Design review: a helical minibinder against a teleost cystatin domain

A tryptophan on a loop of the target was the most distinctive residue of this binding site. The target was a cystatin domain-containing protein from teleost fish, and the binder was a 73-residue miniprotein that met it with two helices. All structures and outcomes here were computed, so each verdict reflects a predicted interface and not a measured affinity.

Target sequence: MGGRSEASMDEQGVKDALQYAVVEHNKERNDLYISQVAKVVKVEKQVVAGIKYYFTVEMARTSCRKGGVEKLCAVHDDPEIAAPYECTFDVWSQPWIHSIVVTKGCNH

Starting binder sequence: GGGSLLSPSENLRRARRYYRAQIREMREEIRELRRRGASERAIRRAERDLREVQETYRITERQLERALEAERQ

A model of the two together, with the target as the first chain:
Amino acid sequence: MGGRSEASMDEQGVKDALQYAVVEHNKERNDLYISQVAKVVKVEKQVVAGIKYYFTVEMARTSCRKGGVEKLCAVHDDPEIAAPYECTFDVWSQPWIHSIVVTKGCNH
Amino acid sequence: GGGSLLSPSENLRRARRYYRAQIREMREEIRELRRRGASERAIRRAERDLREVQETYRITERQLERALEAERQ
């Protein structure tokens, strides 16, 4: 009951959860450039107290610098610079207590 | 986010209240879309979203009942 099921990127909660995870990911990286989602491989969710979202994505470097003012940051055209890598993000959202907890695992 | 510790049942009661309110808001949104003559696609999407939250609400209620049962022991 309340098991893990496939979710859609069309859901606003899914979009918000992924955006939050990506922002946290970039804060924690020691790279001068922002990484963005190049591809969404899989999205699942589970109703707990709130919702826990499970993302499997490919991340890749953009040409946007951390602390820059660009609002749109595309993945770099050169695959050697983009250097895509796989990450998982588990995002647990409980809006009534304003809590969002991200657990990530990235492959180099 | 808030850092207060809630019992499982109290946390789930708050979750239930949150989703019940969301369902009410989404129903009003669908009524508004119909009144203004929004596209069938927009209305079908809003109705799908409502069904997702209704399912979340039902699961939350079942989890609350389990938590209350566990806390009575």

In the starting model, binder helix 1 surrounded that tryptophan, target W96, with N11, R14, A15, Y18 and Y19. Helix 2 laid T56, I59 and Q63 along a hydrophobic patch formed by target V47, V48 and I51, while binder R45 and E52 faced a charged area around target D10, E11, K15 and K45. Each variant was made from, and compared with, the best design up to that point, called the working design.

1. N11Q+A15N lengthened two side chains on helix 1. Binder N11 had hydrogen-bonded to target Q94 and W96, and binder A15 had rested against W96. Predicted binding was far weaker, and the edits were dropped. The variant could not be placed on the target with confidence, so its contacts were unknown. A longer amide at 11 may have overshot its partners, or asparagine at 15 may have crowded the tryptophan ring.

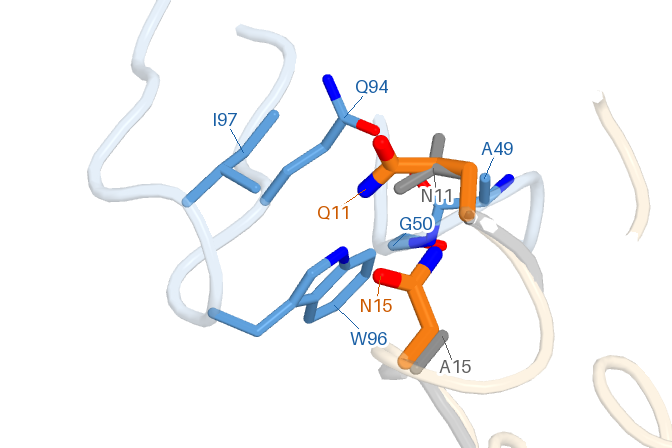
N11Q+A15N is overlaid on the earlier design's pose, with old side chains in gray, new ones in orange and target residues, including Q94 and W96, in blue. Here and below, any dashes link polar atoms that lie close in one sampled model; only those that persist from model to model count as bonds in the text.

2. Y18K+Y19H replaced two adjacent tyrosines, of which Y18 had lain against target P95 and W96, and Y19 against W96. The variant was predicted to bind much more weakly and was set aside. No reliable binding geometry emerged. Broad aromatic rings pack well against proline and tryptophan, and a flexible, charged lysine together with a smaller histidine probably covered that loop poorly.

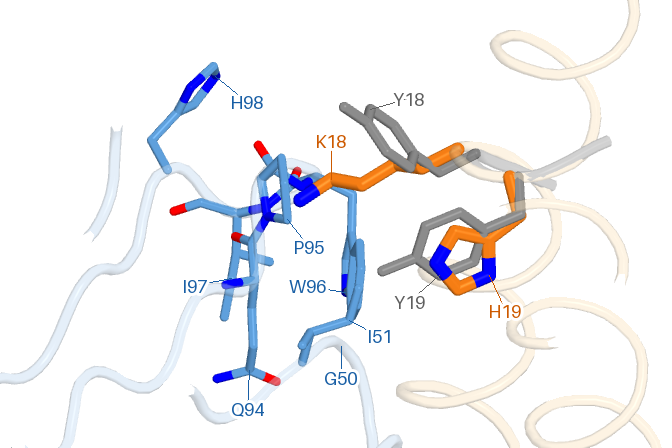
Y18K+Y19H is superimposed on the earlier pose near target G50, I51, P95 and W96.

3. G1Q+Y18G+R62L altered three separate parts of the binder. G1 had made no lasting target contact, Y18 had covered target P95 and W96, and R62 had leaned on target M1. The modelled interaction got far weaker, leaving the working design unchanged. There was no trustworthy pose to inspect. Y18G was a plausible cause, since glycine removes the ring and tends to destabilize a helix, but its effect was not isolated.

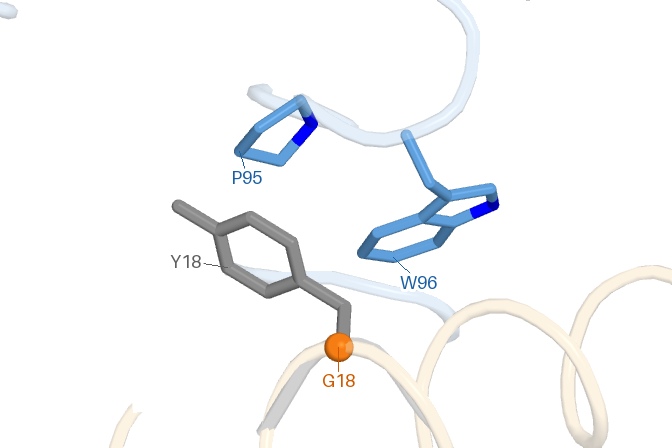
Y18G is shown on the earlier pose beside target P95 and W96.

4. In A15L+Y19K+Q63E, the first two edits replaced residues that had touched target W96. The third replaced a glutamine that had hydrogen-bonded to the backbone of target V47 and contacted V48. Predicted affinity decreased sharply, and nothing was kept. The binder's placement was uncertain, and each edit had a possible cost: extra bulk at 15, a charge in place of a ring at 19, and a carboxylate unable to donate a hydrogen bond at 63.

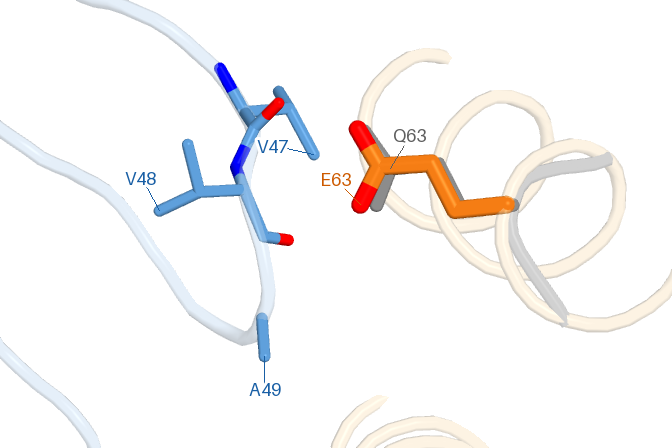
Q63E is laid onto the earlier pose next to target V47, V48 and A49.

5. R14T+E52Y changed one residue on each helix. Binder R14 had lain along target W96, while binder E52 had formed a salt bridge with target K45 close to the like charge of target E11. The predicted effect was negative, so the starting design stayed. T14 still touched W96, and Y52 packed against E11 with the salt bridge gone. Relief of the charge repulsion may have been outweighed by that loss, or by threonine covering less of the tryptophan.

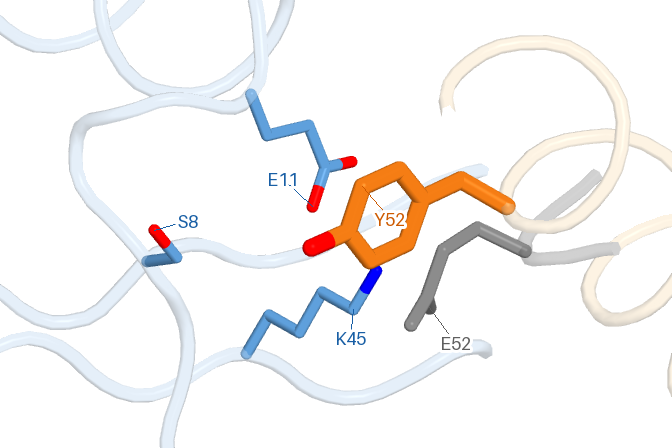
E52Y is shown with target S8, E11 and K45.

6. R14Y+Y18F put a ring in place of the arginine beside target W96 and removed the hydroxyl from the tyrosine on target P95 and W96. Predicted binding was weaker, and the pair was discarded. Both new residues kept their predecessors' partners, although binder Q63 lost its packing against target V48. These contacts did not clearly explain the result.

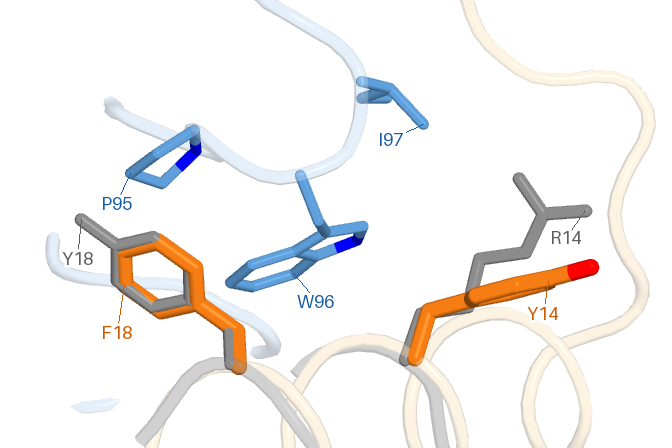
R14Y+Y18F appears beside target P95, W96 and I97.

7. Y19M+Q63L introduced two aliphatic side chains. Binder Y19 had contacted target W96, and binder Q63 had engaged the backbone of target V47 and packed against V48. The variant was predicted to bind far more weakly and was not retained. Its pose was too uncertain to read. Methionine may have been a poor substitute for a flat ring, or the loss of the glutamine's hydrogen bond may have mattered; this variant alone could not distinguish the two.

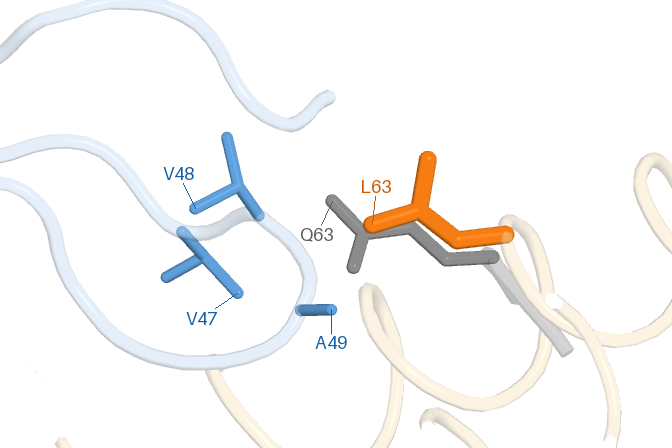
Q63L is drawn with target V47, V48 and A49.

8. Y19V+E52K shortened a residue that had touched target W96 and reversed the charge that had sat near target E11 and K45. Predicted affinity decreased greatly, and both edits were dropped. No dependable complex was obtained. Lysine could in principle have attracted E11 while repelling K45. Histidine, lysine, methionine and valine at binder position 19 had now all accompanied large losses, which suggested a need for the tyrosine, though it was never changed alone.

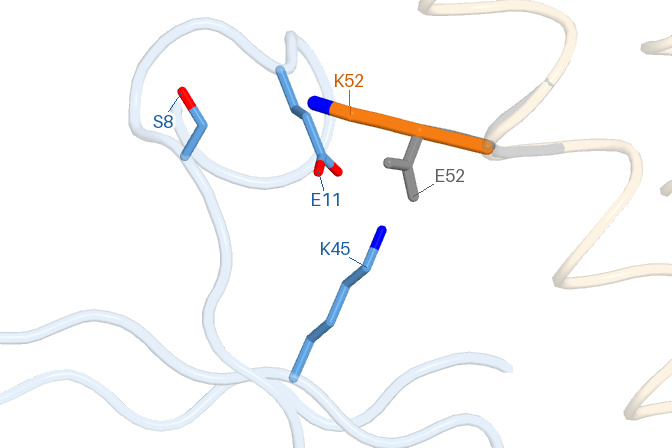
E52K is overlaid on the earlier pose among target S8, E11 and K45.

9. D49N+T56H+T60I fell entirely on helix 2. D49 had lacked a steady partner, T56 had sat against target V47 and I51, and T60 had only grazed V47. The predicted effect was strongly negative, and the working design stood. The model did not settle on a binding mode. Larger side chains at 56 and 60, one helical turn apart, may have held the helix away from the hydrophobic patch.

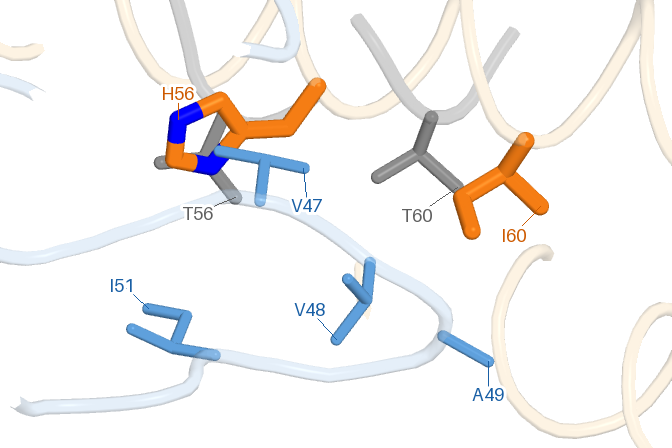
T56H+T60I is shown facing target V47, V48, A49 and I51.

10. L6W+L12T+T56Q replaced a loop leucine that had brushed target I97, a helix 1 leucine that had contacted target A49, and the threonine on target V47 and I51. The modelled interaction got weaker, so none was carried forward. W6 packed against I97, Q56 kept the threonine's partners, and binder T60 gained contact with A49 and hydrogen bonds to the backbone of target V48 and G50. However, T12 lost A49, and the hydrogen bonds from binder N11 to target Q94 and from binder Q63 to target V47 disappeared. The new contacts apparently did not repay those losses.

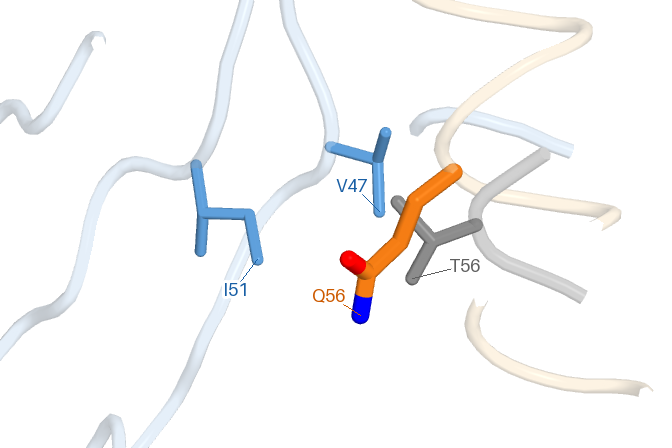
T56Q is pictured beside target V47 and I51.

11. G2D+D49Q+E52H changed two binder residues without steady target contacts, G2 and D49, along with the glutamate that had paired with target K45 near target E11. Predicted binding was stronger, and this variant became the working design. Q49 hydrogen-bonded to the backbone of target D10 and Q12, H52 rested against E11, and binder R48 gained a salt bridge to D10. Binder D2 found no steady partner. Removing two negative charges opposite an acidic loop probably let helix 2 engage it, even at the price of the K45 salt bridge.

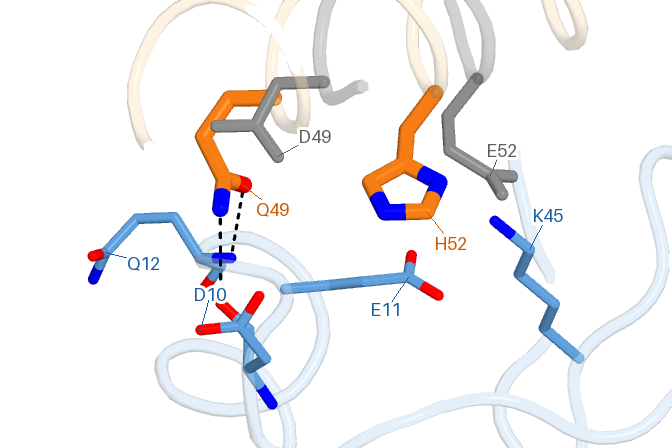
D49Q+E52H is shown with target D10, E11, Q12 and K45.

12. Y57V+Q63L replaced a tyrosine with no regular target contact and the glutamine that had bonded to the backbone of target V47 and touched V48. The variant was predicted to bind more tightly, and both edits were adopted. L63 packed against both valines, and binder Y19 gained contacts with target G50 and I51. Hydrophobic packing plausibly served this patch better than the hydrogen bond had, although V57 may have helped indirectly. The result also made Y19M the likelier cause of the loss in variant 7.

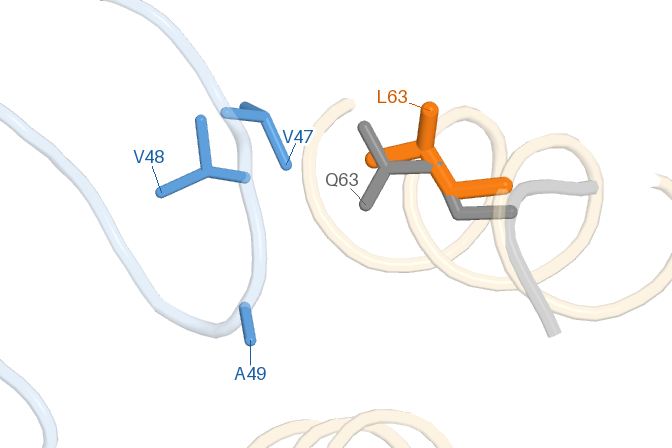
Q63L appears alongside target V47, V48 and A49.

13. N11S+A15V+R62W edited both helices. Binder N11 had touched target A49 and hydrogen-bonded to Q94 and W96, A15 had contacted target W96, and R62 had by now only skimmed target M1. Predicted affinity decreased steeply, and the variant was set aside. It gave no credible pose. Serine may have been too short to preserve the hydrogen bonds, and branched valine too wide for the space beside W96; a cost from the bulky W62 could not be excluded.

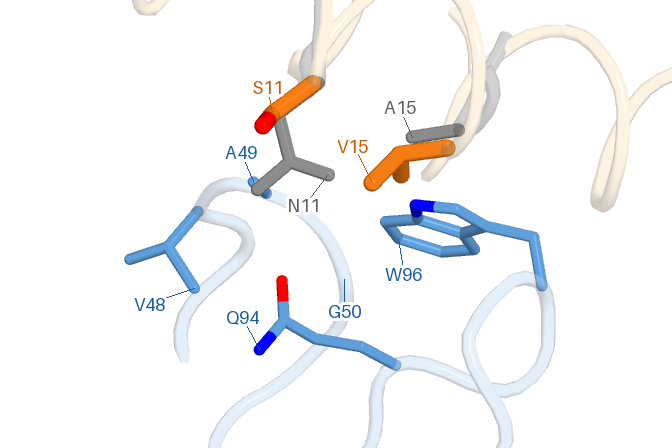
N11S+A15V is superimposed on the earlier pose near target A49, Q94 and W96.

14. R48K+L63Q exchanged the arginine paired with target D10 for lysine and returned the leucine on target V47 and V48 to glutamine. Predicted binding was weaker, so R48 and L63 remained. K48 made no steady contact, while Q63 recovered its hydrogen bond to the V47 backbone and still touched V48. Keeping the positive charge had not preserved the salt bridge, perhaps because lysine lacks arginine's reach and forked end. Reduced hydrophobic packing at 63 may also have contributed.

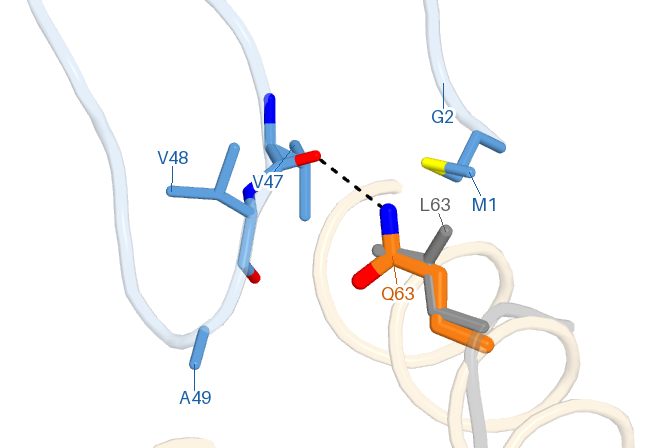
L63Q is drawn among target M1, G2, V47, V48 and A49.

15. H52E+L63E placed glutamates where histidine had touched target E11 and leucine had covered target V47 and V48. The modelled interaction got weaker, and neither was kept. E52 regained the salt bridge to target K45 but again sat near the negative charge of E11. E63 had no stable partner, and binder T56 lost contact with target I51. Repulsion at the acidic loop and a charge facing hydrophobic side chains were both likely costs.

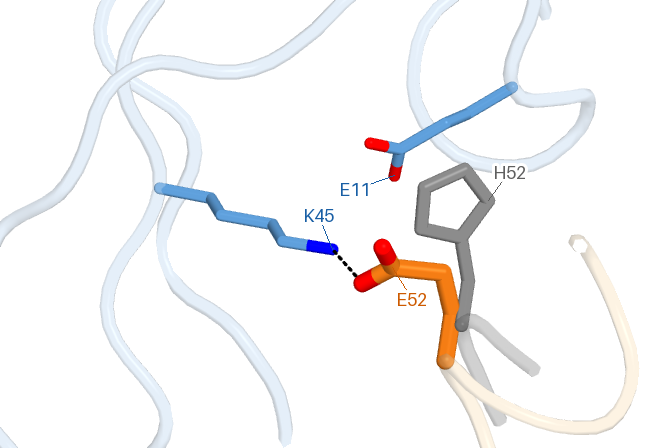
H52E is shown near target E11 and K45.

16. A15G+E28R+Q49R removed the methyl group that had touched target W96 and added two arginines. Binder E28 had made no steady contact, whereas Q49 had bonded to the backbone of target D10 and Q12. Predicted affinity increased, and all three edits entered the working design. G15 scarcely met W96, but the backbone of binder N11 gained a hydrogen bond to it, suggesting that the ring could sit closer to the helix. R49 packed against D10 and bonded to its backbone, while binder R45 and V53 gained packing against target D10 and Q12, respectively. R28 had no steady partner. Both the room at 15 and the positive charge near the acidic loop may have helped.

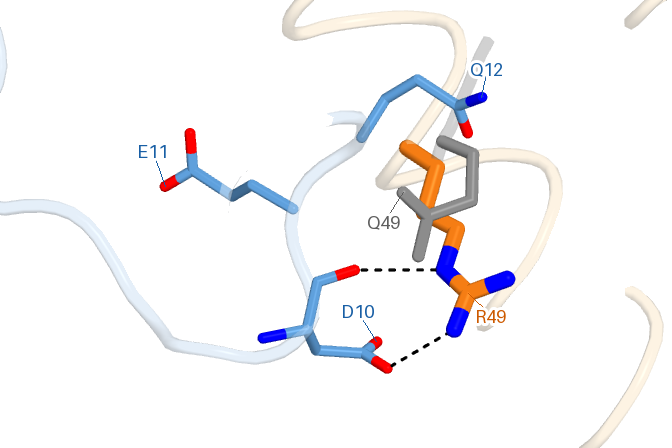
Q49R is pictured with target D10, E11 and Q12.

17. G15F+I59V put a large ring where glycine had grazed target W96 and trimmed the isoleucine that had contacted target M1, G2 and V47. The predicted effect was strongly negative, and the edits were rejected. The binder could not be positioned reliably. Phenylalanine probably took up space needed by W96, in keeping with the large losses that accompanied asparagine, leucine and valine at 15. The shorter V59 may have given up packing as well.

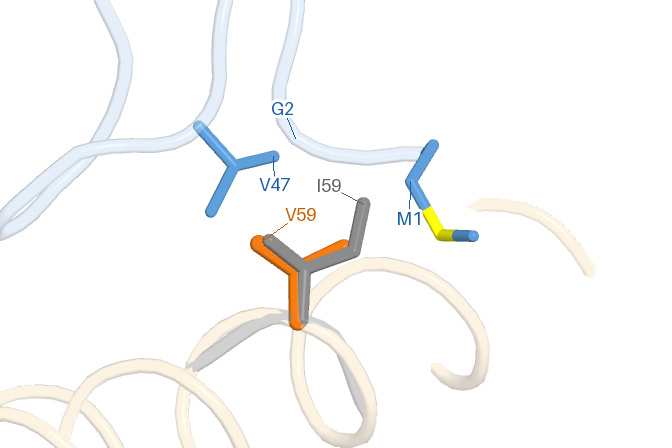
I59V is laid onto the earlier pose beside target M1, G2 and V47.

18. R14Y+Y18N replaced the arginine along target W96 and the tyrosine over target P95 and W96. The variant was predicted to bind much more weakly, and the working design was retained. No well-defined pose resulted. R14Y had accompanied a milder loss in variant 6, where position 18 remained aromatic, which pointed to the missing ring here, although the two variants had different parents.

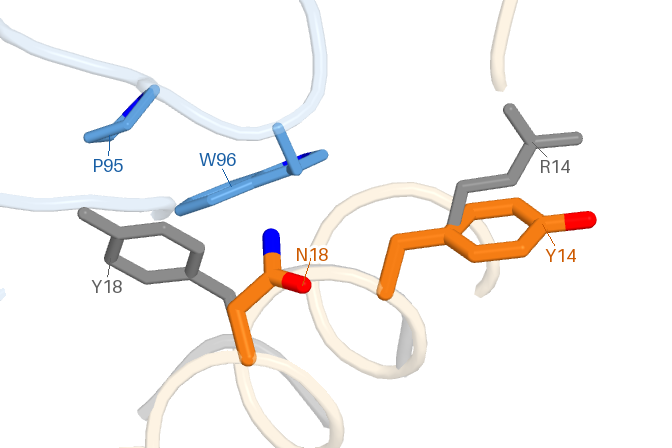
R14Y+Y18N is overlaid on the earlier pose next to target P95 and W96.

The best design overall was variant 16, whose predicted binding was far stronger than that of the starting design. It carried G2D+A15G+E28R+D49R+E52H+Y57V+Q63L, and its interface was modelled with confidence.

Final binder sequence: GDGSLLSPSENLRRGRRYYRAQIREMRREIRELRRRGASERAIRRAERRLRHVQETVRITERLLERALEAERQ

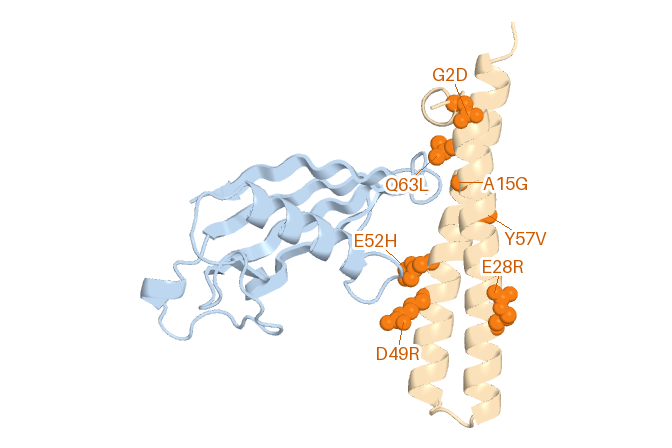
The whole final complex is shown with the target in pale blue, the binder in pale orange and the side chains that differ from the start as orange spheres.

The predictions favored a binder that engaged three parts of this target, although every preference was inferred from edits made in combination. Around target P95 and W96, they favored a hydrogen-bonding asparagine at binder position 11, arginine at 14, tyrosines at 18 and 19, and glycine or alanine at 15, with L12 against target A49. Along the hydrophobic patch of target V47, V48 and I51, they favored a compact threonine at 56 and aliphatic side chains at 59 and 63. Opposite target D10, E11 and Q12, they favored neutral or positive residues. In the final model, binder R45 formed a salt bridge with D10, R49 bonded to its backbone, H52 lay against E11, and binder Q22, M26 and V53 gathered around Q12.

The changes to avoid, by the same predictions, were anything larger than alanine at binder position 15, loss of either tyrosine at 18 and 19, a change of length at 11, added bulk at 56, and acidic side chains facing either the target's acidic loop or its paired valines.